Designing a minibinder for a replication initiator domain

The target is the replication initiator A N-terminal domain-containing protein from Lachnospiraceae.

Target sequence: MEFRKFDYIDRVHSSQYDFIRIPKAMMDNDGFFGALSIQAKLLYGLLLDRMAVSMKNHWMDEQNRAYIIYPIKEIAEDLSISQRKTSDYLSELEQFGLIEKKQRGQGKPSILYVKNFVYENV

Starting binder sequence: DRRREKAIKDSVIFQLNSGVTEKDYRKVAKKHARKIYGDEMSEKEIEEKVEELVERAKEEYEKLQ

Modelled complex:
């Protein structure tokens, strides 16, 4: 019986991956996004992936702004972290201005607006 | 050092324009400054720098209005 090992990456393997894509522009600690933790940046990448699904499904508000429905419990499961940590990382993004939470009426899940990380020069 | 200060100031201006509360953008600016200057400055020096940068950001934001 042979023991398992990881294979070297080759041309066939490189086309098979599913990624959470984190914007490279966010990774400079001395730059614009330096206040965000690595974990908040990872979470932002996950939210961007969910936005892609939302845009294909035409989930838009009355002002033609795309949104997602992504409960804290579900995010926590997808990242394999606690709901408390998930809430903390969402708060980082909200305080930074990269997301906006909107409560809806009774019995409806909250929605998230995910802002574009490409920022305007002011 | 000018680039680092600009990074903090520009993020504060962005947050002002996005409607982030003053409590929150001051908190973000302080976190940012601790990451950049934590090995070089005391906490008191960092707080003084943050206050300066926040006030400059507010002044610049008002000029853009």
């Amino acid at each position: 019986m042979e023991f398992r090992k990881f294979d070297y990456i080759d041309r066939v393997h490189s086309s098979q991956y599913d990624f959470i894509r984190i914007p490279k522009a966010m990774m400079d600690n001395d730059g614009f996004f330096g206040a965000l933790s690595i974990q908040a940046k990872l979470l932002y990448g996950l939210l961007l992936d969910r936005m892609a699904v939302s845009m294909k499904n035409h989930w838009m508000d009355e002002q033609n702004r795309a949104y997602i429905i992504y409960p804290i419990k579900e995010i926590a499961e997808d990242l394999s972290i606690s709901q408390r940590k998930t809430s903390d990382y969402l708060s980082e993004l909200e305080q930074f201005g990269l997301i906006e939470k909107k409560q809806r009426g009774q019995g409806k899940p909250s929605i998230l607006y995910v802002k574009n990380f490409v920022y305007e020069n002011v | 050092d000018r680039r680092r200060e600009k990074a903090i100031k520009d993020s504060v201006i962005f947050q002002l324009n996005s409607g982030v509360t003053e409590k929150d953008y001051r908190k973000v600016a302080k976190k940012h400054a601790r990451k950049i200057y934590g090995d070089e400055m005391s906490e008191k020096e960092i707080e003084e720098k943050v206050e300066e940068l926040v006030e400059r950001a507010k002044e610049e934001y008002e000029k853009l209005q």

All structures and binding outcomes here are computed predictions, and none comes from an experiment.

Round 1 makes R4L/Q15K in the binder's first helix. R4 forms a salt bridge with target D30, while Q15 lies against target F96 and hydrogen-bonds to its backbone. Predicted affinity falls sharply, and the variant has no reliable bound pose. Leucine cannot form the salt bridge and lysine adds a charge beside an aromatic ring, so either could be responsible.

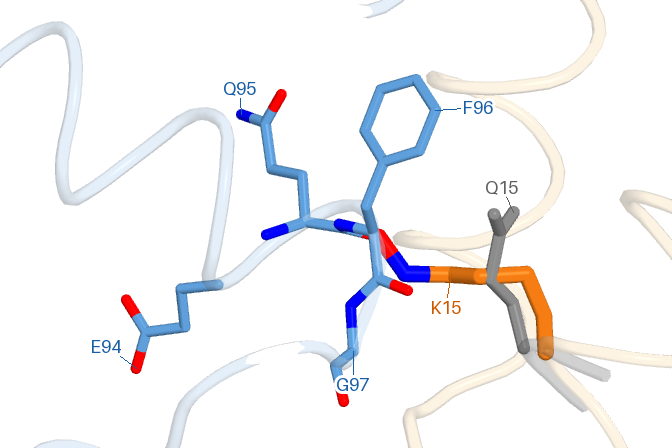
Q15K near target Q95, F96 and G97, with the old side chain gray, the new one orange and target residues blue. Each close-up shows one of several predicted models, with close polar atoms joined by dashes; the text follows the consensus of the predictions, so the two can differ.

Round 2 tries R4K/D10E/Q15V/K31I on the starting design. Besides the contacts of R4 and Q15, this involves D10, which rests on target F32, and K31, which grazes target A35 and E92. The set is predicted to diminish binding greatly. Its placement is uncertain, though valine's inability to replace the side-chain hydrogen bond of Q15 is one possible cause.

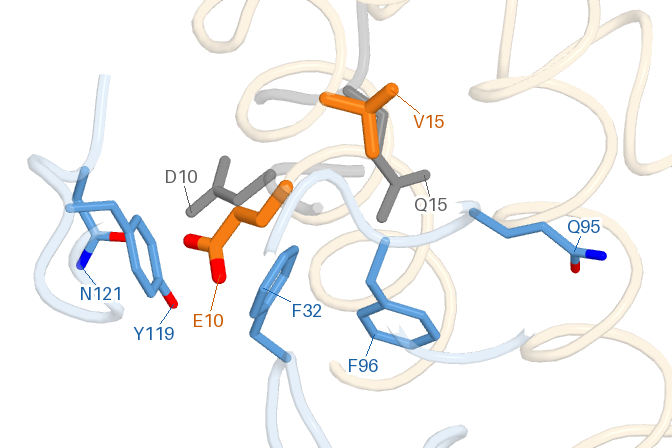
D10E and Q15V with target F32, Q95, F96 and Y119.

Round 3 brings A7G/I13L/V20Q/K35L. A7 touches target G31, I13 touches target V122, loop residue V20 brushes target E94, Q95 and G97, and K35 hydrogen-bonds to the target backbone at G34 and L36. Predicted affinity falls steeply. With no dependable pose to inspect, the loss cannot be traced to one change.

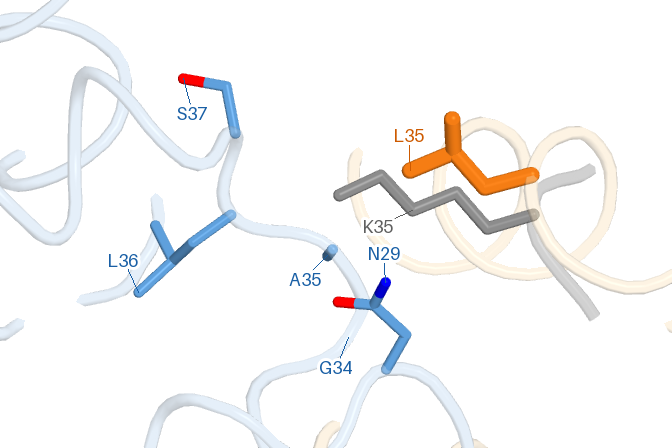
K35L beside target G34, A35 and L36.

Round 4 pairs Q15E/K27N. Q15 holds the backbone of target F96, whereas K27, in the second helix, only skims target Q95. A large fall in predicted affinity follows, again without a trustworthy pose. Glutamate has nearly the shape of glutamine but lacks its hydrogen-bond donor, which may matter if the partner is a backbone carbonyl.

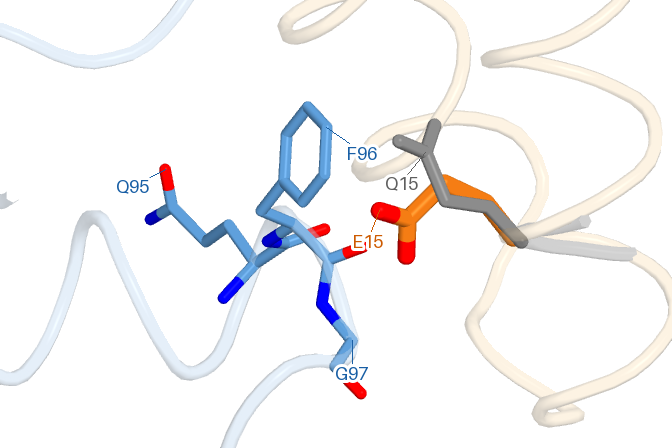
Q15E near target Q95, F96 and G97, with the variant laid onto the earlier design's pose.

Round 5 makes D10E alone, lengthening the acidic residue that rests on target F32. Predicted affinity holds steady. E10 keeps that contact and also reaches target V122, to no evident benefit. This change alone is therefore unlikely to explain round 2.

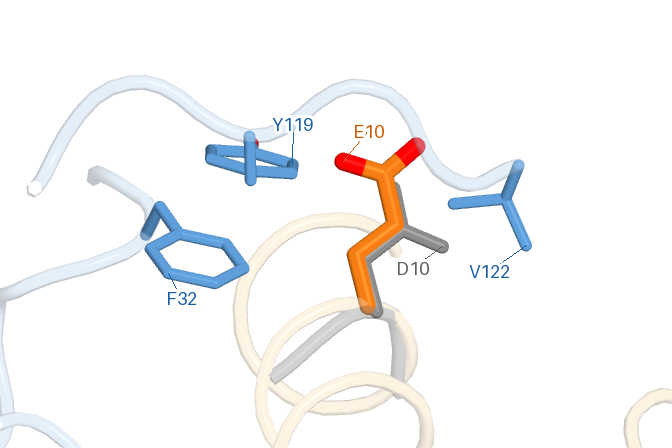
D10E with target F32, Y119 and V122.

Round 6 combines A7E/H32V. A7 sits on target G31, and H32 hydrogen-bonds to that glycine's backbone while contacting target F32, G34 and A35. Predicted affinity is about the same. E7 bonds to the backbone of F32, and V32 touches only G31 and F32. Elsewhere, binder F14 and S18 gain contacts around target G97, while Q15 loses its hydrogen bond and D10 and S11 lose packing. Gains and losses may cancel, and the starting design remains the best design so far.

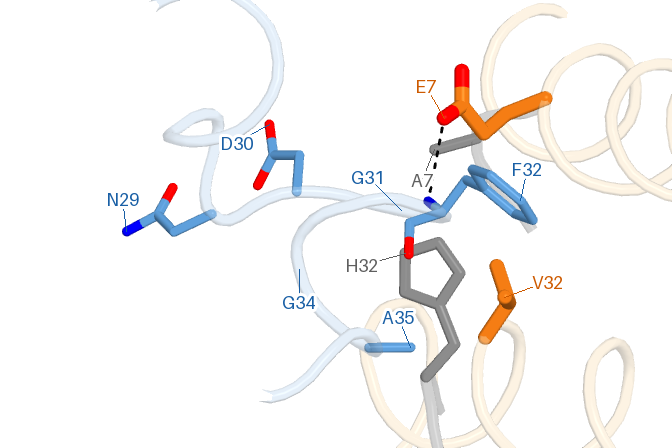
H32V and A7E around target G31, F32, G34 and A35.

Round 7 makes R3Y near the start of the first helix, where arginine has no lasting contact with the target. The change is predicted to boost binding. Y3 hydrogen-bonds to target D28 and lies over D30 and G31. Glycine leaves the loop's backbone exposed, so a flat ring with a polar tip probably suits this surface. R3Y is carried forward.

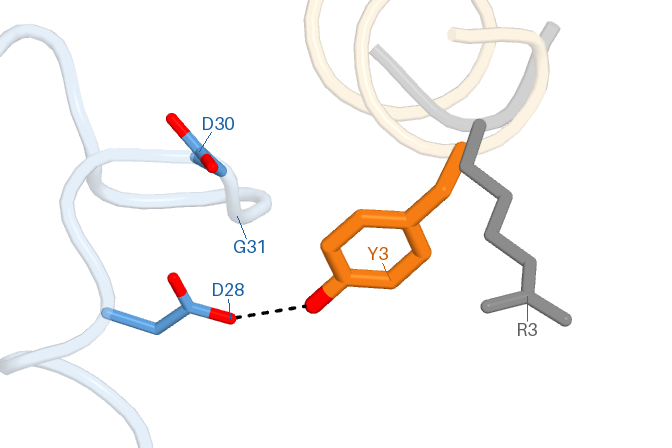
R3Y beside target D28, D30 and G31.

Round 8 applies Y3R/R4K/D24N/I36V. Y3 covers the target loop at D28, D30 and G31, R4 and I36 touch target D30, and D24 touches target Q95. Predicted affinity falls a long way. R3 forms a salt bridge with D28 but does not cover D30 and G31. The other new residues keep their partners, and binder K35 gains a hydrogen bond to target N29. Given round 7, losing the ring probably explains part of the fall.

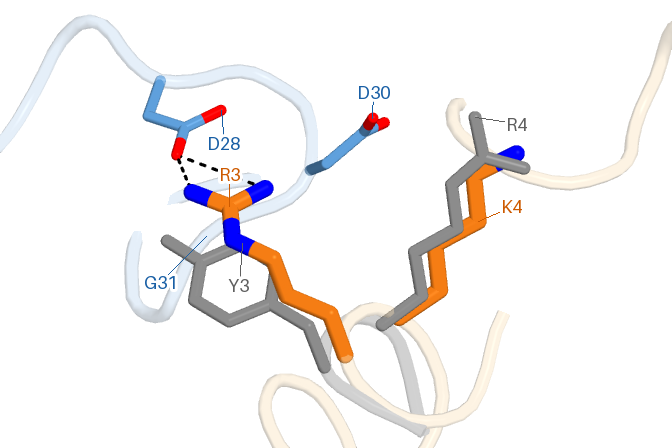
Y3R and R4K with target D28, D30 and G31.

Round 9 tests A7I, enlarging the side chain that faces target G31. This is predicted to diminish binding. I7 still touches G31, and binder H32 and K35 pick up contacts, but Y3 loses its hold on target D28, D30 and G31. The branched side chain seems to crowd out the tyrosine one helical turn away.

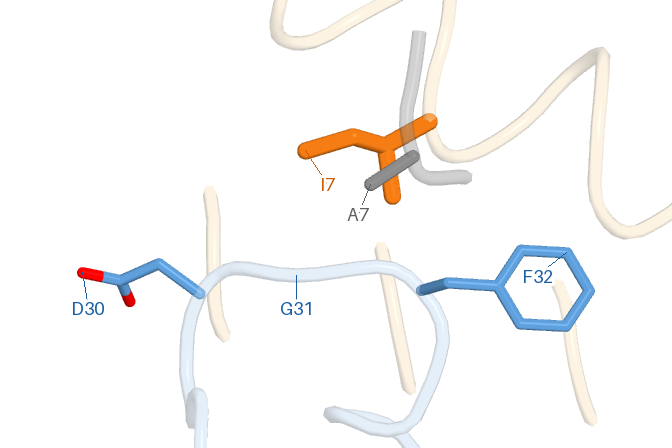
A7I facing target D30, G31 and F32.

Round 10 makes S18Q/I36V. S18, late in the first helix, has no consistent target contact, and I36, in the second, rests against target D30. Predicted affinity rises. Q18 reaches target G97 and hydrogen-bonds to K115, while V36 only grazes target N29 and D30. Glutamine's longer reach is the likelier cause, although the pair is not separated. Both changes join R3Y in the best design so far.

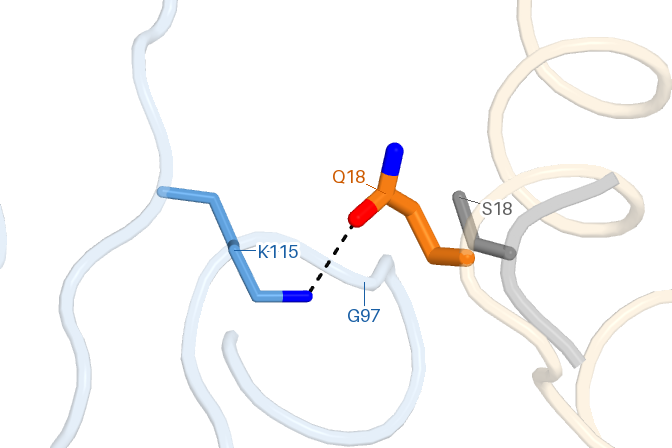
S18Q with target G97 and K115.

Round 11 tries F14M. The ring of F14 sits among target F32, F96, G97, L98 and Y119, a largely hydrophobic patch. Predicted affinity falls. M14 retains only F32 and Y119, and binder Q18 trades its packing on G97 and its bond to K115 for a bond to the G97 backbone. A slim, flexible chain apparently fills this space less well than a broad ring.

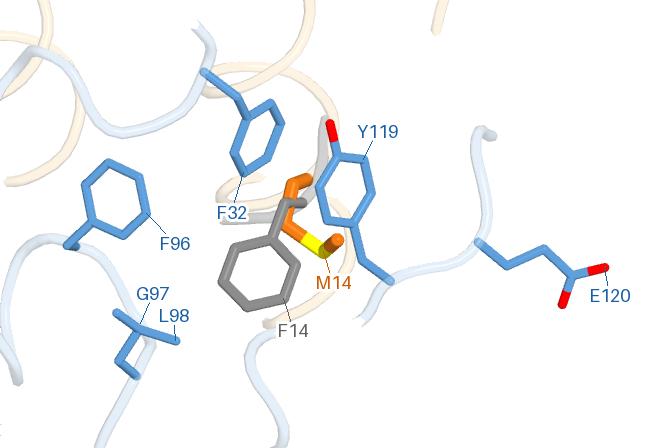
F14M among target F32, F96, G97, L98 and Y119.

Round 12 introduces Q18Y/V20H. Q18 contacts target G97 and K115, and V20 lightly touches the target from E94 to G97. The pair is predicted to diminish binding severely. Y18 stays on G97 without the K115 bond, and H20 lies against Q95 and bonds to its backbone. Binder S11 and F14 lose contacts with F96 and G97 respectively, and Q15 loses its hydrogen bond. The added bulk may push the first helix out of position.

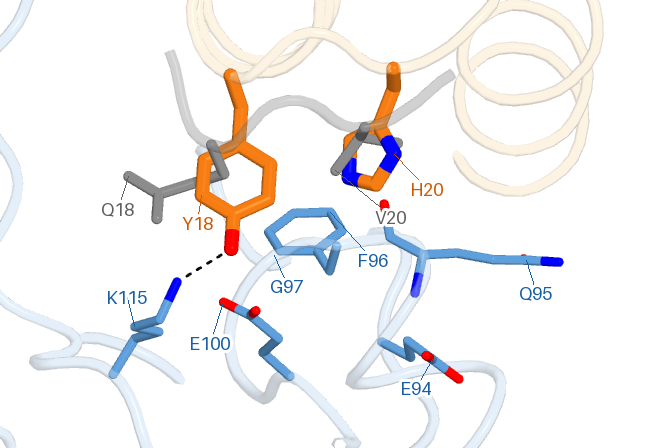
V20H and Q18Y near target Q95, F96, G97 and K115.

Round 13 makes S11A, at a serine tucked against target F32 and F96. Predicted affinity is essentially unchanged, and serine stays. A11 touches F32 but no longer F96. The hydroxyl appears dispensable, and either small residue seems to fit beside these rings.

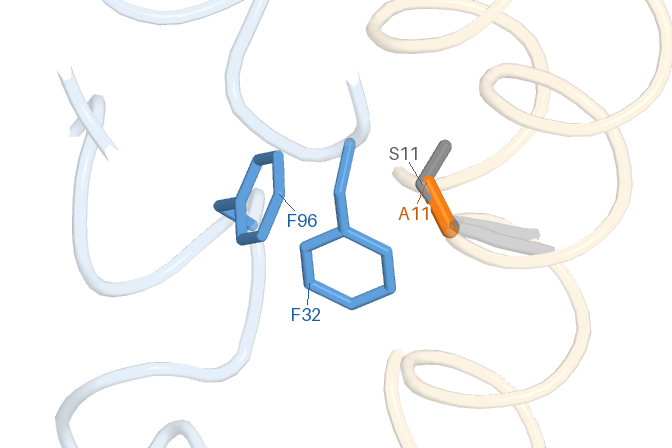
S11A beside target F32 and F96.

Round 14 combines Y3R/I13V/Q18L/D24N. Y3 binds the target loop around D28, Q18 contacts target G97 and K115, D24 touches target Q95, and I13 now has no stable partner. Predicted affinity falls heavily, and no convincing pose emerges. Removing both the tyrosine ring and the glutamine amide plausibly loosens both ends of the first helix.

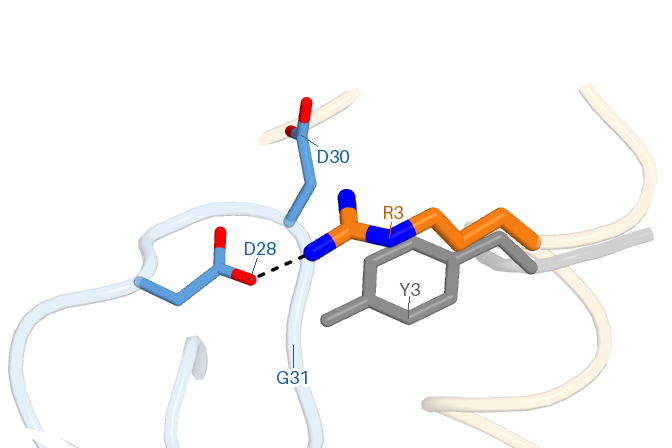
Y3R near target D28, D30 and G31.

Round 15 makes R4K/A7G/D24T/Y37L. R4 packs and forms a salt bridge with target D30, A7 touches target G31, D24 touches target Q95, and Y37 makes no regular target contact. Together they are predicted to boost binding. K4 stays against D30 without the salt bridge, G7 only brushes G31 and F32, T24 keeps Q95, and L37 remains off the interface. Binder V28 loses target F96. These contacts do not explain the gain, and no single change can be credited. All four are carried forward.

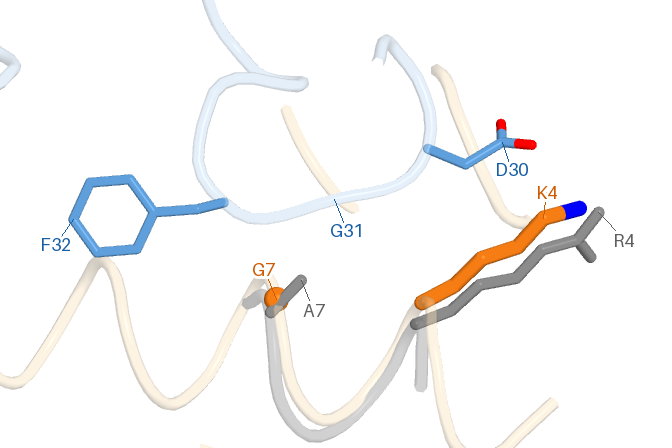
A7G and R4K with target D30, G31 and F32.

Round 16 tries Q15E/V36I. Q15 still bonds to the backbone of target F96, and V36 now rests on target D30. Predicted affinity falls drastically, and the binder cannot be placed with confidence. Earlier designs dock well with I36, so suspicion rests on glutamate, as in round 4.

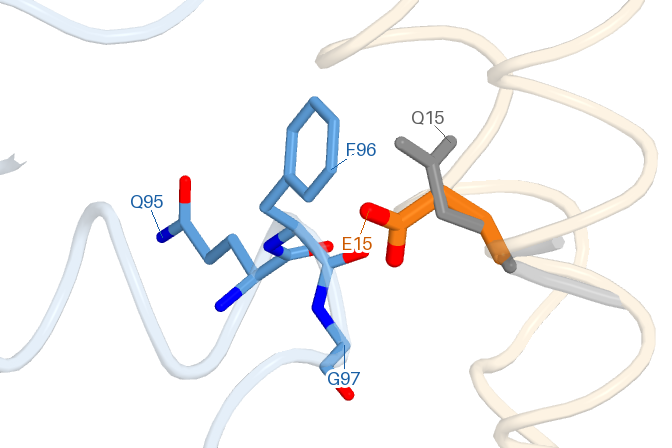
Q15E beside target Q95, F96 and G97, with the variant laid onto the earlier design's pose.

Round 17 pairs K6E/K35L. K6 touches target V122, and K35 hydrogen-bonds to the target backbone at G34 and L36. Predicted affinity hardly moves, and neither change is kept. E6 has no persistent contact, L35 settles on target A35, and binder D10 gains target Y119. Nonpolar contact may compensate for the lost hydrogen bonds, making K35L a doubtful sole cause of the fall in round 3.

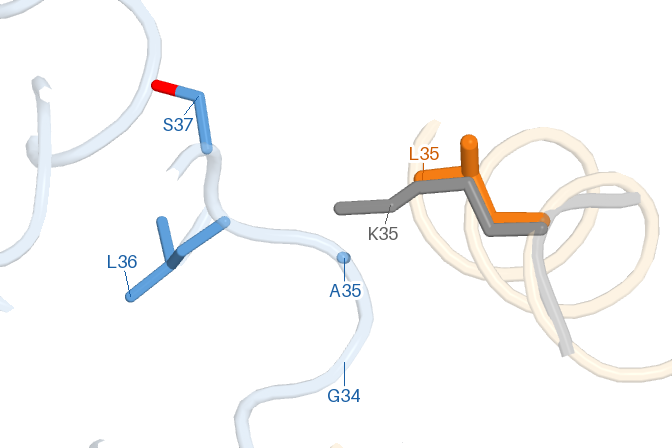
K35L with target G34, A35, L36 and S37.

Round 18 applies Y3R/G7A/Q15H/Q18E. Y3 covers target D28, D30 and G31, G7 skims target G31 and F32, Q15 holds target F96, and Q18 contacts target G97 and K115. The combination is predicted to diminish binding substantially. R3 makes only a salt bridge with D28, A7 touches G31, H15 preserves the glutamine's contacts, and E18 loses the target despite its charge being opposite to that of K115. Binder D10 slips off F32, and S11 and F14 off F96. The losses at positions 3 and 18 may contribute, but no change is isolated.

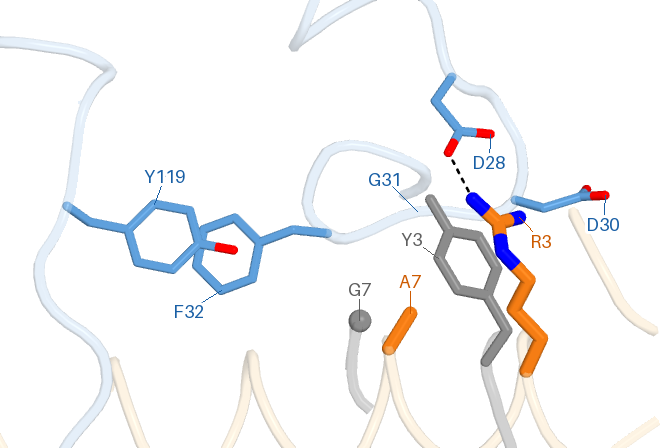
Y3R and G7A near target D28, D30, G31 and F32.

Round 19 makes K35Y, replacing the lysine that bonds to the backbone of target G34 and L36. Predicted affinity stays level, so lysine remains. Y35 lies on target A35. Binder K31 gains packing on A35 but loses a salt bridge with target E92, and H32 gains a bond to the G34 backbone. As in round 17, this site seems to accept packing in place of hydrogen bonds.

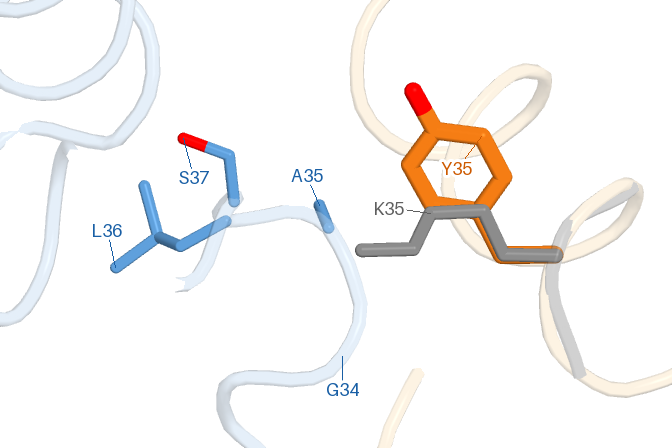
K35Y beside target G34, A35 and L36.

The best design overall comes from round 15 and carries R3Y/R4K/A7G/S18Q/D24T/I36V/Y37L. Its predicted affinity is far above that of the starting design, and its interface is modelled with confidence.

Final binder sequence: DRYKEKGIKDSVIFQLNQGVTEKTYRKVAKKHARKVLGDEMSEKEIEEKVEELVERAKEEYEKLQ

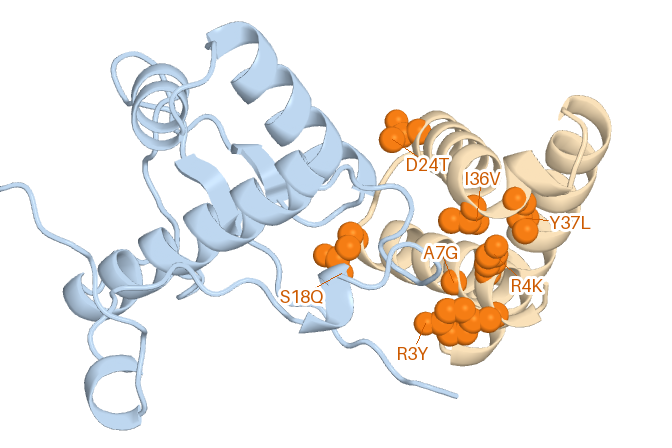
The whole final complex, with the target pale blue, the binder pale orange and side chains that differ from the start as orange spheres.

For this target, the predictions favor a first helix that spans from the loop at D28 to the patch around F96. At binder position 3, tyrosine covers target D30 and G31 and bonds to D28, outperforming arginine. At position 14, phenylalanine fills the space among target F32, F96, G97, L98 and F117 better than methionine. Neutral glutamine is favored at 15, for the backbone of target F96, and at 18, for target G97 and K115. Every variant replacing either glutamine has much lower predicted affinity, though always with other changes present.

Around these positions, glycine or alanine suits 7, and serine or alanine suits 11. The second helix supports the interface with T24 and V28 on target Q95, K31 on target E92, H32 along the target loop from G31 to A35, and V36 on target D30. Position 10 accepts either acidic residue, and position 35 tolerates lysine, leucine or tyrosine.

The predictions argue against branched bulk at 7, large rings at 18 and 20 together, and acidic replacements for the two glutamines. They also caution against choosing residues by charge pairing alone, since arginine at 3 can form a salt bridge and still fall short of the tyrosine that covers the loop.